A tyrosine on one of the target's helices lay at the heart of the binding site, offering both an aromatic ring for packing and a hydroxyl for hydrogen bonds. The target was a bacterial Sel1 repeat family protein, and the design was a 91-residue minibinder that met it mainly through its first helix and the following loop.

Target sequence: MLDEQQMTLASGIAAFESKQFSRALQLLTPHAQIGNPDAQHRLAVMCQNGLGQVRNEASAYRWMKYAADQDHGLALHALGYMYLDGDCTNPDDQKAAACFEKAVNLGLEGSMLALAQMYQQGRGVVQDSNKARLLYVQAGFDPAELISRI

Starting binder sequence: MKEEKELKLAKFALSRVGAKTSYIDISEIKSLEDIIKILVDLHESGLTKIVVKVFSKVSKQSKSFAEKFKKKYPELYDELKKAAEEEKKKK

Structure prediction before any mutation:
């Protein structure tokens, strides 16, 4: 039998996925405050996009970083883009690459594509077309077809 | 086969658009209809510039995507097509 904290966490996640963002905030905030990375990531997304609350860039960055520091894959990917685009924080290409690298090690396809593009351009890393090619293949893409379309 | 390749290219185009869409796990996208729903949701959330970029790229690479989008959301399709042409003229 799940305890009450596990039930409210599951209900908060379900509320988020059903786009009941005000309810998701109520249910997830206590879990995020005690360190649950799934709750922290979802709060960060809601802060970043103004879902169920007013957009708050500082809070979005803090919640995302808390989740990413616990190796939450989608939070690492999102934090990587926050650094790459300067969304909710100052841009930093080297930190972006580091975030994507961690997310790649966790198997996230989107981060493989992002990091491949960074290696292809020499952005935040030393340019390396072979590493880019290997990352595209790891994500399930044909590098020859992507090169002709990028 | 052909639609699978078109889906992979659409997923790639979506993955490039930055932080506001980074919470979308592209490994969970299974069809061109899923891409269309994501773009509509993004547009309704006010992220239309991102939507125009993805729409323009995917529509060029996939007639099936363009036909499905136009059939289901004809007014939005026309709006996005016009916006995509205007973005081209700026460059």

All structures were predicted, and each outcome came from comparing their computed interface scores rather than from measurement. Every round was judged against the parent sequence, the best design up to that point.

## Round 1: S15V + A19V

S15V + A19V was inferior by the score. The backbone of binder Ser15 had hydrogen-bonded to that tyrosine, target Tyr81, while binder Ala19 had made backbone hydrogen bonds with target Gln48 and Asp85 and rested against Tyr81 and Asp87. The variant could not be placed reliably on the target. Branched valines may have crowded this close approach or destabilized the helix.

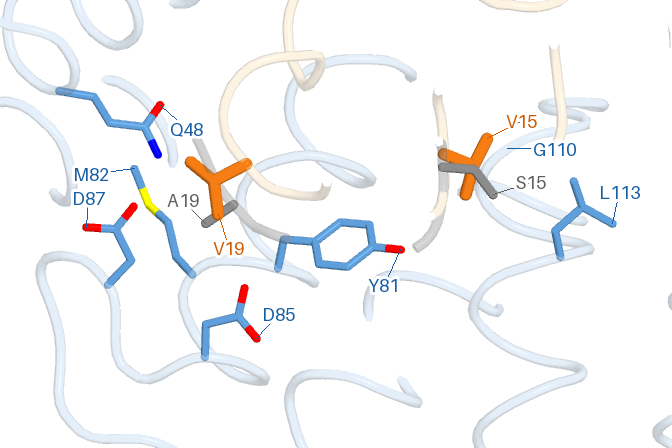
S15V + A19V near target Gln48, Tyr81, Asp85 and Asp87, with old side chains in gray, new ones in orange and target residues in blue. Only one of the repeated predictions is pictured each time, with dashes for its possible hydrogen bonds; the description keeps to bonds found in a majority of the models.

## Round 2: K8H

K8H left the score essentially unchanged and was not kept. Binder Lys8 had hydrogen-bonded to the backbone of target Gly140 and leaned on Phe141, whereas histidine lay against both loop residues without the bond. Ring packing may have made up for the loss.

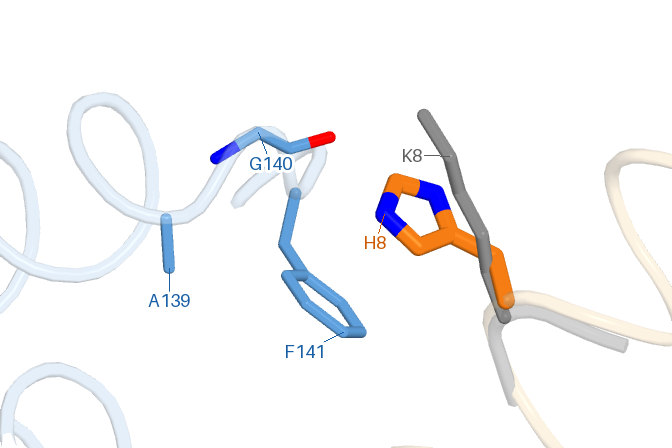
K8H beside target Ala139, Gly140 and Phe141.

## Round 3: S22Y + L47I

S22Y + L47I scored level with the parent sequence, which was retained. Binder Ser22 had nestled against target Ala78 and Tyr81, but tyrosine found no lasting partner. Binder Ile47 and Tyr23 gained contacts with target Asn49 and Phe16, respectively, while binder Phe12 and Ala19 lost some packing. The gains and losses apparently cancelled.

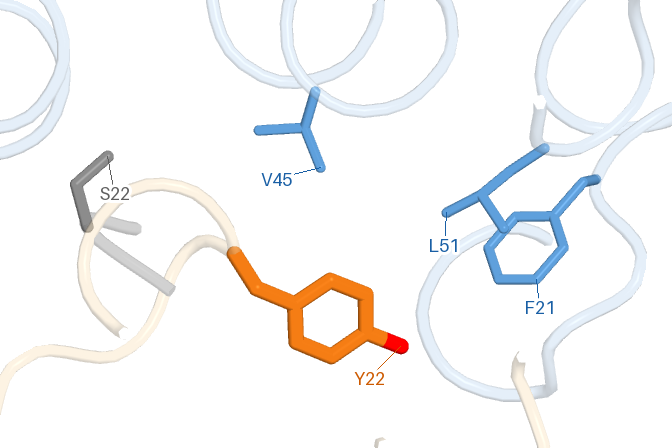
S22Y near target Phe21, Val45 and Leu51, with the old binder laid onto the new pose.

## Round 4: L9F + D41L

By the score, L9F + D41L was inferior. Binder Leu9 had rested on target Arg149, and binder Asp41, in the second helix, had formed a salt bridge with target Lys19. No dependable binding arrangement emerged for the variant. Leucine cannot form that bridge, a plausible cause, although the two replacements were not separated.

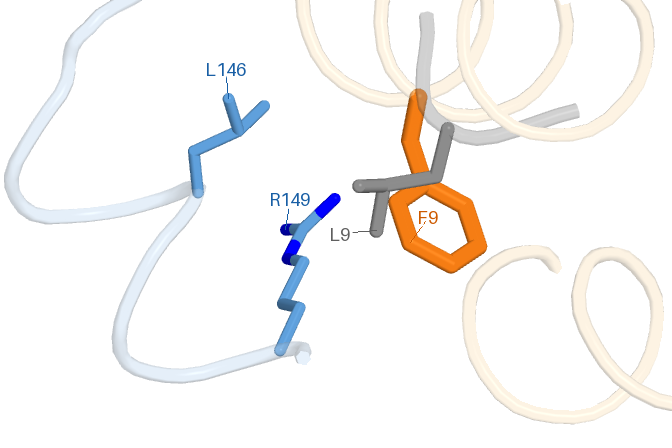
L9F beside target Leu146 and Arg149.

## Round 5: F12V + R16G

F12V + R16G proved inferior to the parent sequence. Binder Phe12 had covered a hydrophobic patch of target Leu113, Phe141, Leu146 and Ile150, and binder Arg16 had touched and hydrogen-bonded to target Gln117. With both side chains cut back, the binder's placement became uncertain. Valine may have been too small for the patch, and glycine removed a long side chain while probably loosening the helix.

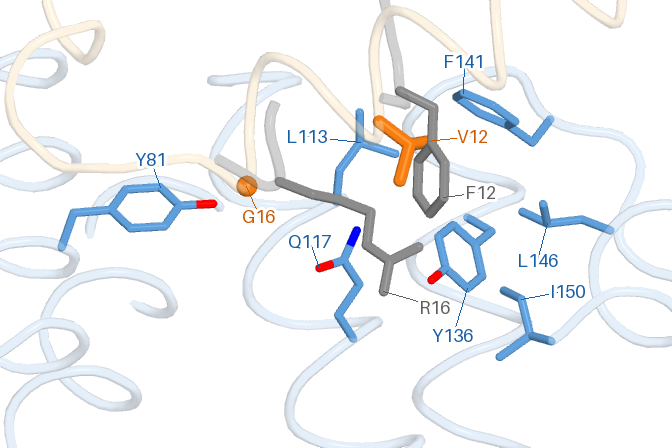
F12V + R16G among target Leu113, Gln117, Phe141, Leu146 and Ile150.

## Round 6: I26N

The replacement I26N gave an inferior score. Ile26, in the binder's loop, had lain against target Glu109 and Gly110, and with asparagine the prediction settled on no convincing complex. A nonpolar side chain here probably helped to seat the loop.

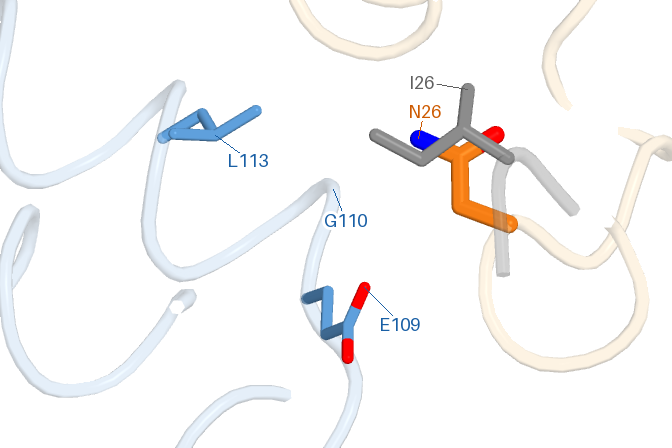
I26N near target Glu109, Gly110 and Leu113.

## Round 7: S15N + R16K

S15N + R16K was far superior by the score and became the parent sequence. Binder Asn15 kept serine's backbone hydrogen bond to target Tyr81, added one to the backbone of Gly110, and fitted against Gly110 and Leu113. Binder Lys16 gave up arginine's hydrogen bond to target Gln117 and only grazed Gln117 and Ile150. The contacts suggested that asparagine's longer reach mattered, but this round isolated neither replacement.

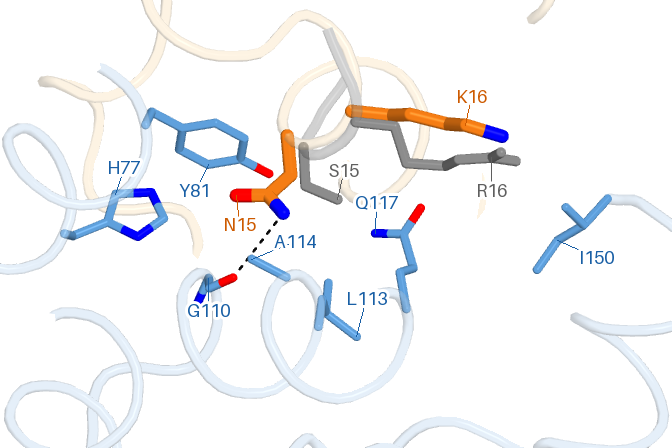
S15N + R16K with target His77, Tyr81, Gly110, Leu113 and Gln117.

## Round 8: G18L

G18L was superior by the score and was carried forward. Binder Gly18 had only brushed target Tyr81 and Asp85, and leucine made no consistent target contact, so the benefit was probably indirect. Leucine favors a helix more than glycine does and may have steadied its neighbors.

Binder Asn15 now hydrogen-bonded to target His77 and Tyr81 in place of its backbone bond to Tyr81, and binder Lys16 settled against the same tyrosine. Binder Lys11 lost its salt bridge with target Glu109, and binder Phe12 its contact with target Phe141.

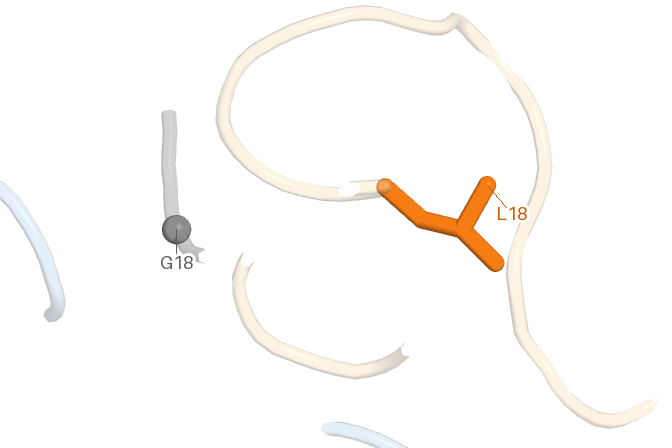
G18L, with the old binder laid onto the new pose and no target residue close enough to draw.

## Round 9: L9F + Y23V + I50L

The combination L9F + Y23V + I50L earned a superior score, and all three were kept. In the parent sequence, binder Tyr23 lay against target Phe16, Glu17 and Arg42; the smaller valine exchanged Glu17 for His41. Binder Phe9 touched target Arg149 more lightly than leucine had, and binder Leu50 lost isoleucine's faint contact with target Asn49.

These contacts did not clearly explain the gain. The tolerance of Phe9 here did point to D41L as the likelier liability in round 4.

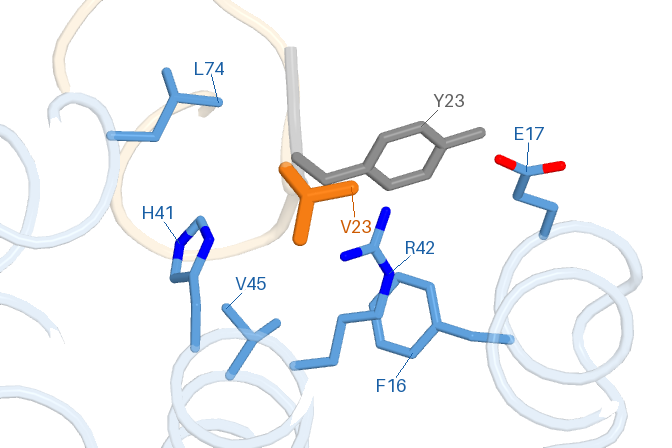
Y23V among target Phe16, Glu17, His41 and Arg42.

## Round 10: D25K

With D25K the design was superior by the score, and it became the parent sequence. Binder Asp25 had touched target Leu108 and hydrogen-bonded to the backbones of Glu109 and Gly110, but this put its negative charge close to that of Glu109. Lysine lay against target Leu74 instead, and binder Ile26 lost contact with target Gly110. Relief of the repulsion, perhaps helped by packing along lysine's carbon chain, seemed to outweigh the lost bonds.

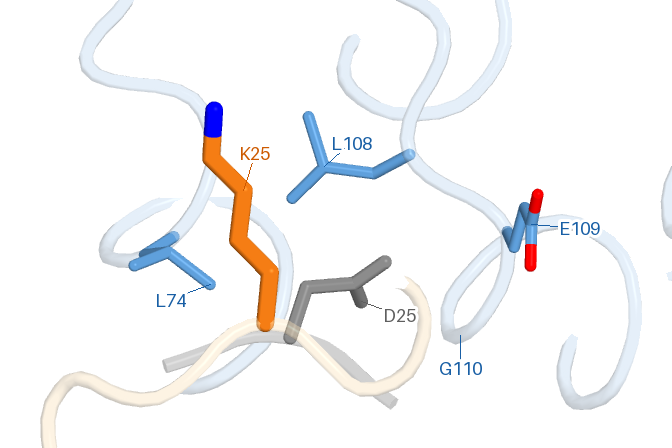
D25K near target Leu74, Leu108, Glu109 and Gly110.

## Round 11: K20L

K20L was far inferior by the score. Binder Lys20, originally close to the like charge of target Arg55, by now formed salt bridges with target Asp85 and Asp87 and a backbone hydrogen bond to Asn49. Leucine offered only packing against target Val45. Contacts also changed along the helix, where binder Lys8 left target Gly140 and took over the salt bridge to target Glu145 from binder Lys5. Losing the positive charge beside two aspartates was the likely cause.

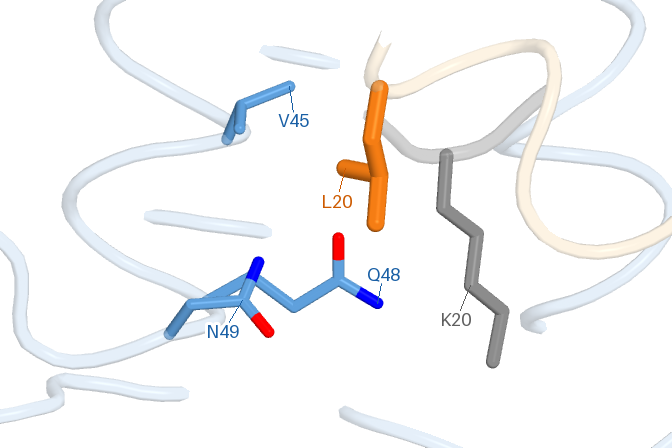
K20L near target Val45, Gln48 and Asn49, with the old binder laid onto the new pose.

## Round 12: F12Y + I26V

The score placed F12Y + I26V far below the parent sequence. Binder Tyr12 kept phenylalanine's contacts with target Leu113 and Leu146 and turned its packing against Gln117 into a hydrogen bond. Binder Val26 lost isoleucine's contact with target Glu109, the binder shifted, and its Lys16 no longer packed against target Asp85. A hydroxyl at a largely hydrophobic patch, a shortened loop anchor, or both could have been responsible.

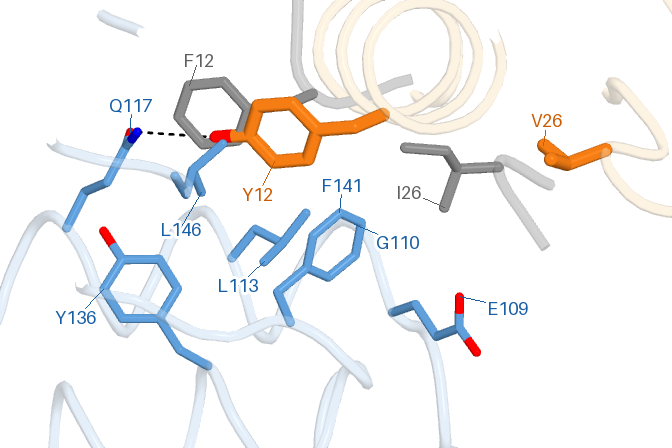
F12Y + I26V with target Glu109, Leu113, Gln117 and Leu146.

## Round 13: K16R

K16R made no appreciable difference to the score, so lysine stayed. Both side chains lay along target Tyr81 and formed a salt bridge with Asp85, suggesting that either long, positive residue would serve. This reversal also hinted that S15N had driven the gain in round 7, although the surrounding sequence had since changed.

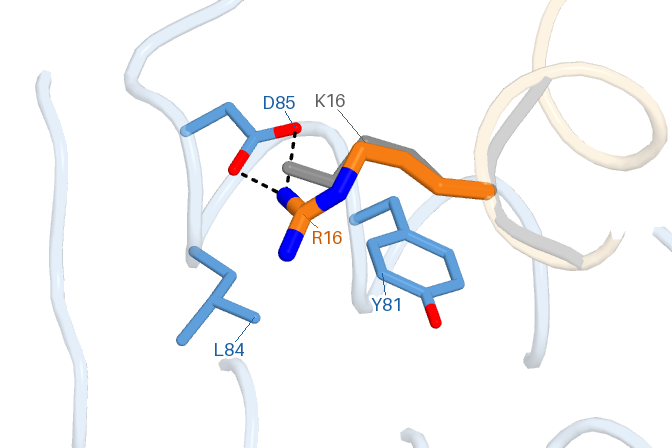
K16R beside target Tyr81, Leu84 and Asp85.

## Round 14: K16N

By the score, K16N was greatly inferior. Whereas binder Lys16 had lain across target Tyr81 and paired with Asp85, the variant found no trustworthy position on the target. Short, neutral asparagine presumably lacked the reach and charge shared by lysine and arginine.

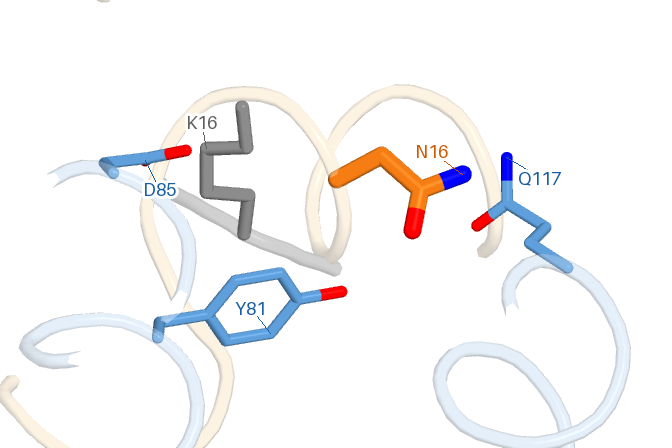
K16N near target Tyr81, Asp85 and Gln117, with the variant laid onto the earlier design's pose.

## Round 15: K20R

K20R scored on a par with the parent sequence and was not adopted. Arginine kept lysine's salt bridge with target Asp87 and backbone hydrogen bond to Asn49, adding another bond to Asn49 and contact with Gln48. It lost the bridge to target Asp85 and approached the positive Arg55, which may have offset those additions.

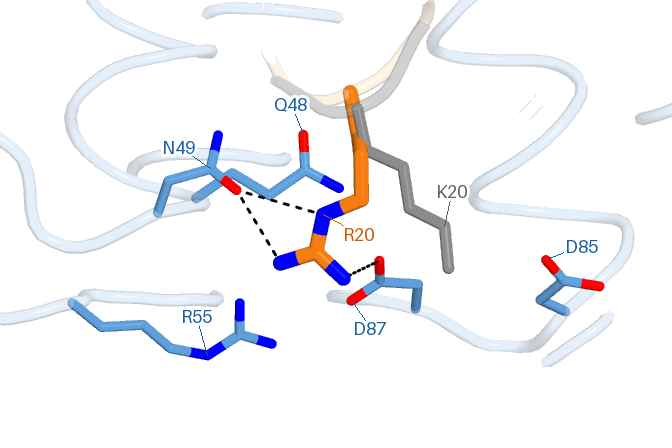
K20R among target Gln48, Asn49, Arg55, Asp85 and Asp87.

## Round 16: K5E + K20Y + K25R

K5E + K20Y + K25R produced a far inferior score. Binder Glu5 faced target Glu145 with a like charge where lysine had formed a salt bridge. Binder Tyr20 touched target Val45 and hydrogen-bonded to Gln48 but surrendered both aspartate bridges. Binder Arg25 exchanged contact with target Leu74 for a salt bridge with Glu109, and the whole binder shifted. The lost charge pairs at positions 5 and 20 were the likeliest causes, though no replacement was isolated.

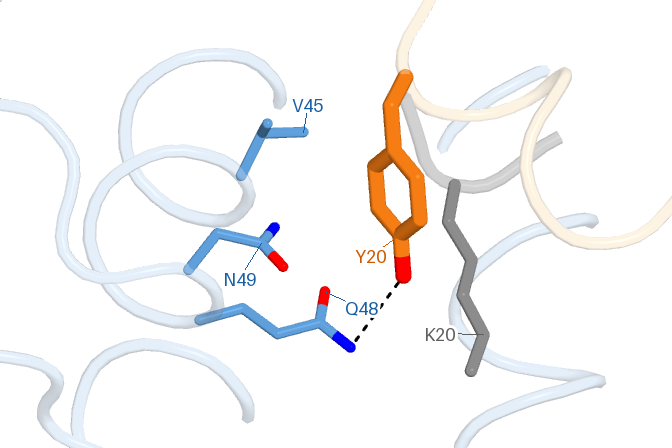
K20Y near target Val45, Gln48 and Asn49, with the old binder laid onto the new pose.

## The resulting design

The best design came from round 10 and carried L9F + S15N + R16K + G18L + Y23V + D25K + I50L. It was far superior to the start by the score, and its interface was predicted with confidence.

Final binder sequence: MKEEKELKFAKFALNKVLAKTSVIKISEIKSLEDIIKILVDLHESGLTKLVVKVFSKVSKQSKSFAEKFKKKYPELYDELKKAAEEEKKKK

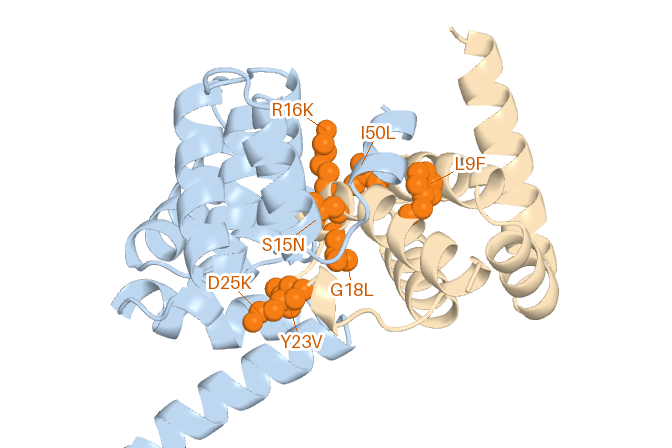
The whole final complex, with the target in pale blue, the binder in pale orange and side chains that differ from the start as orange spheres.

The predictions favored a binder helix that engaged target Tyr81 at several points and presented positive charges to the acidic residues along the site. Binder Asn15 hydrogen-bonded to target His77, Tyr81 and Gly110, while the small binder Ala19 fitted against the first two. Binder positions 16 and 20 called for lysine or arginine facing target Asp85 and Asp87. Binder Phe12 covered target Leu113 and Leu146, and salt bridges joined binder Lys5 to target Glu145 and binder Asp41 to target Lys19.

Elsewhere in the binder, the predictions preferred leucine to glycine at helix position 18, lysine to aspartate at loop position 25, and hydrophobic isoleucine to asparagine at 26. They strongly disfavored the neutral single replacements tried at 16 and 20. Less certainly, because the evidence came from combined replacements, they disfavored valine at 15 or 19, a smaller or more polar residue at 12, shortening at 26, and breaking the charge pairs at 5 and 41.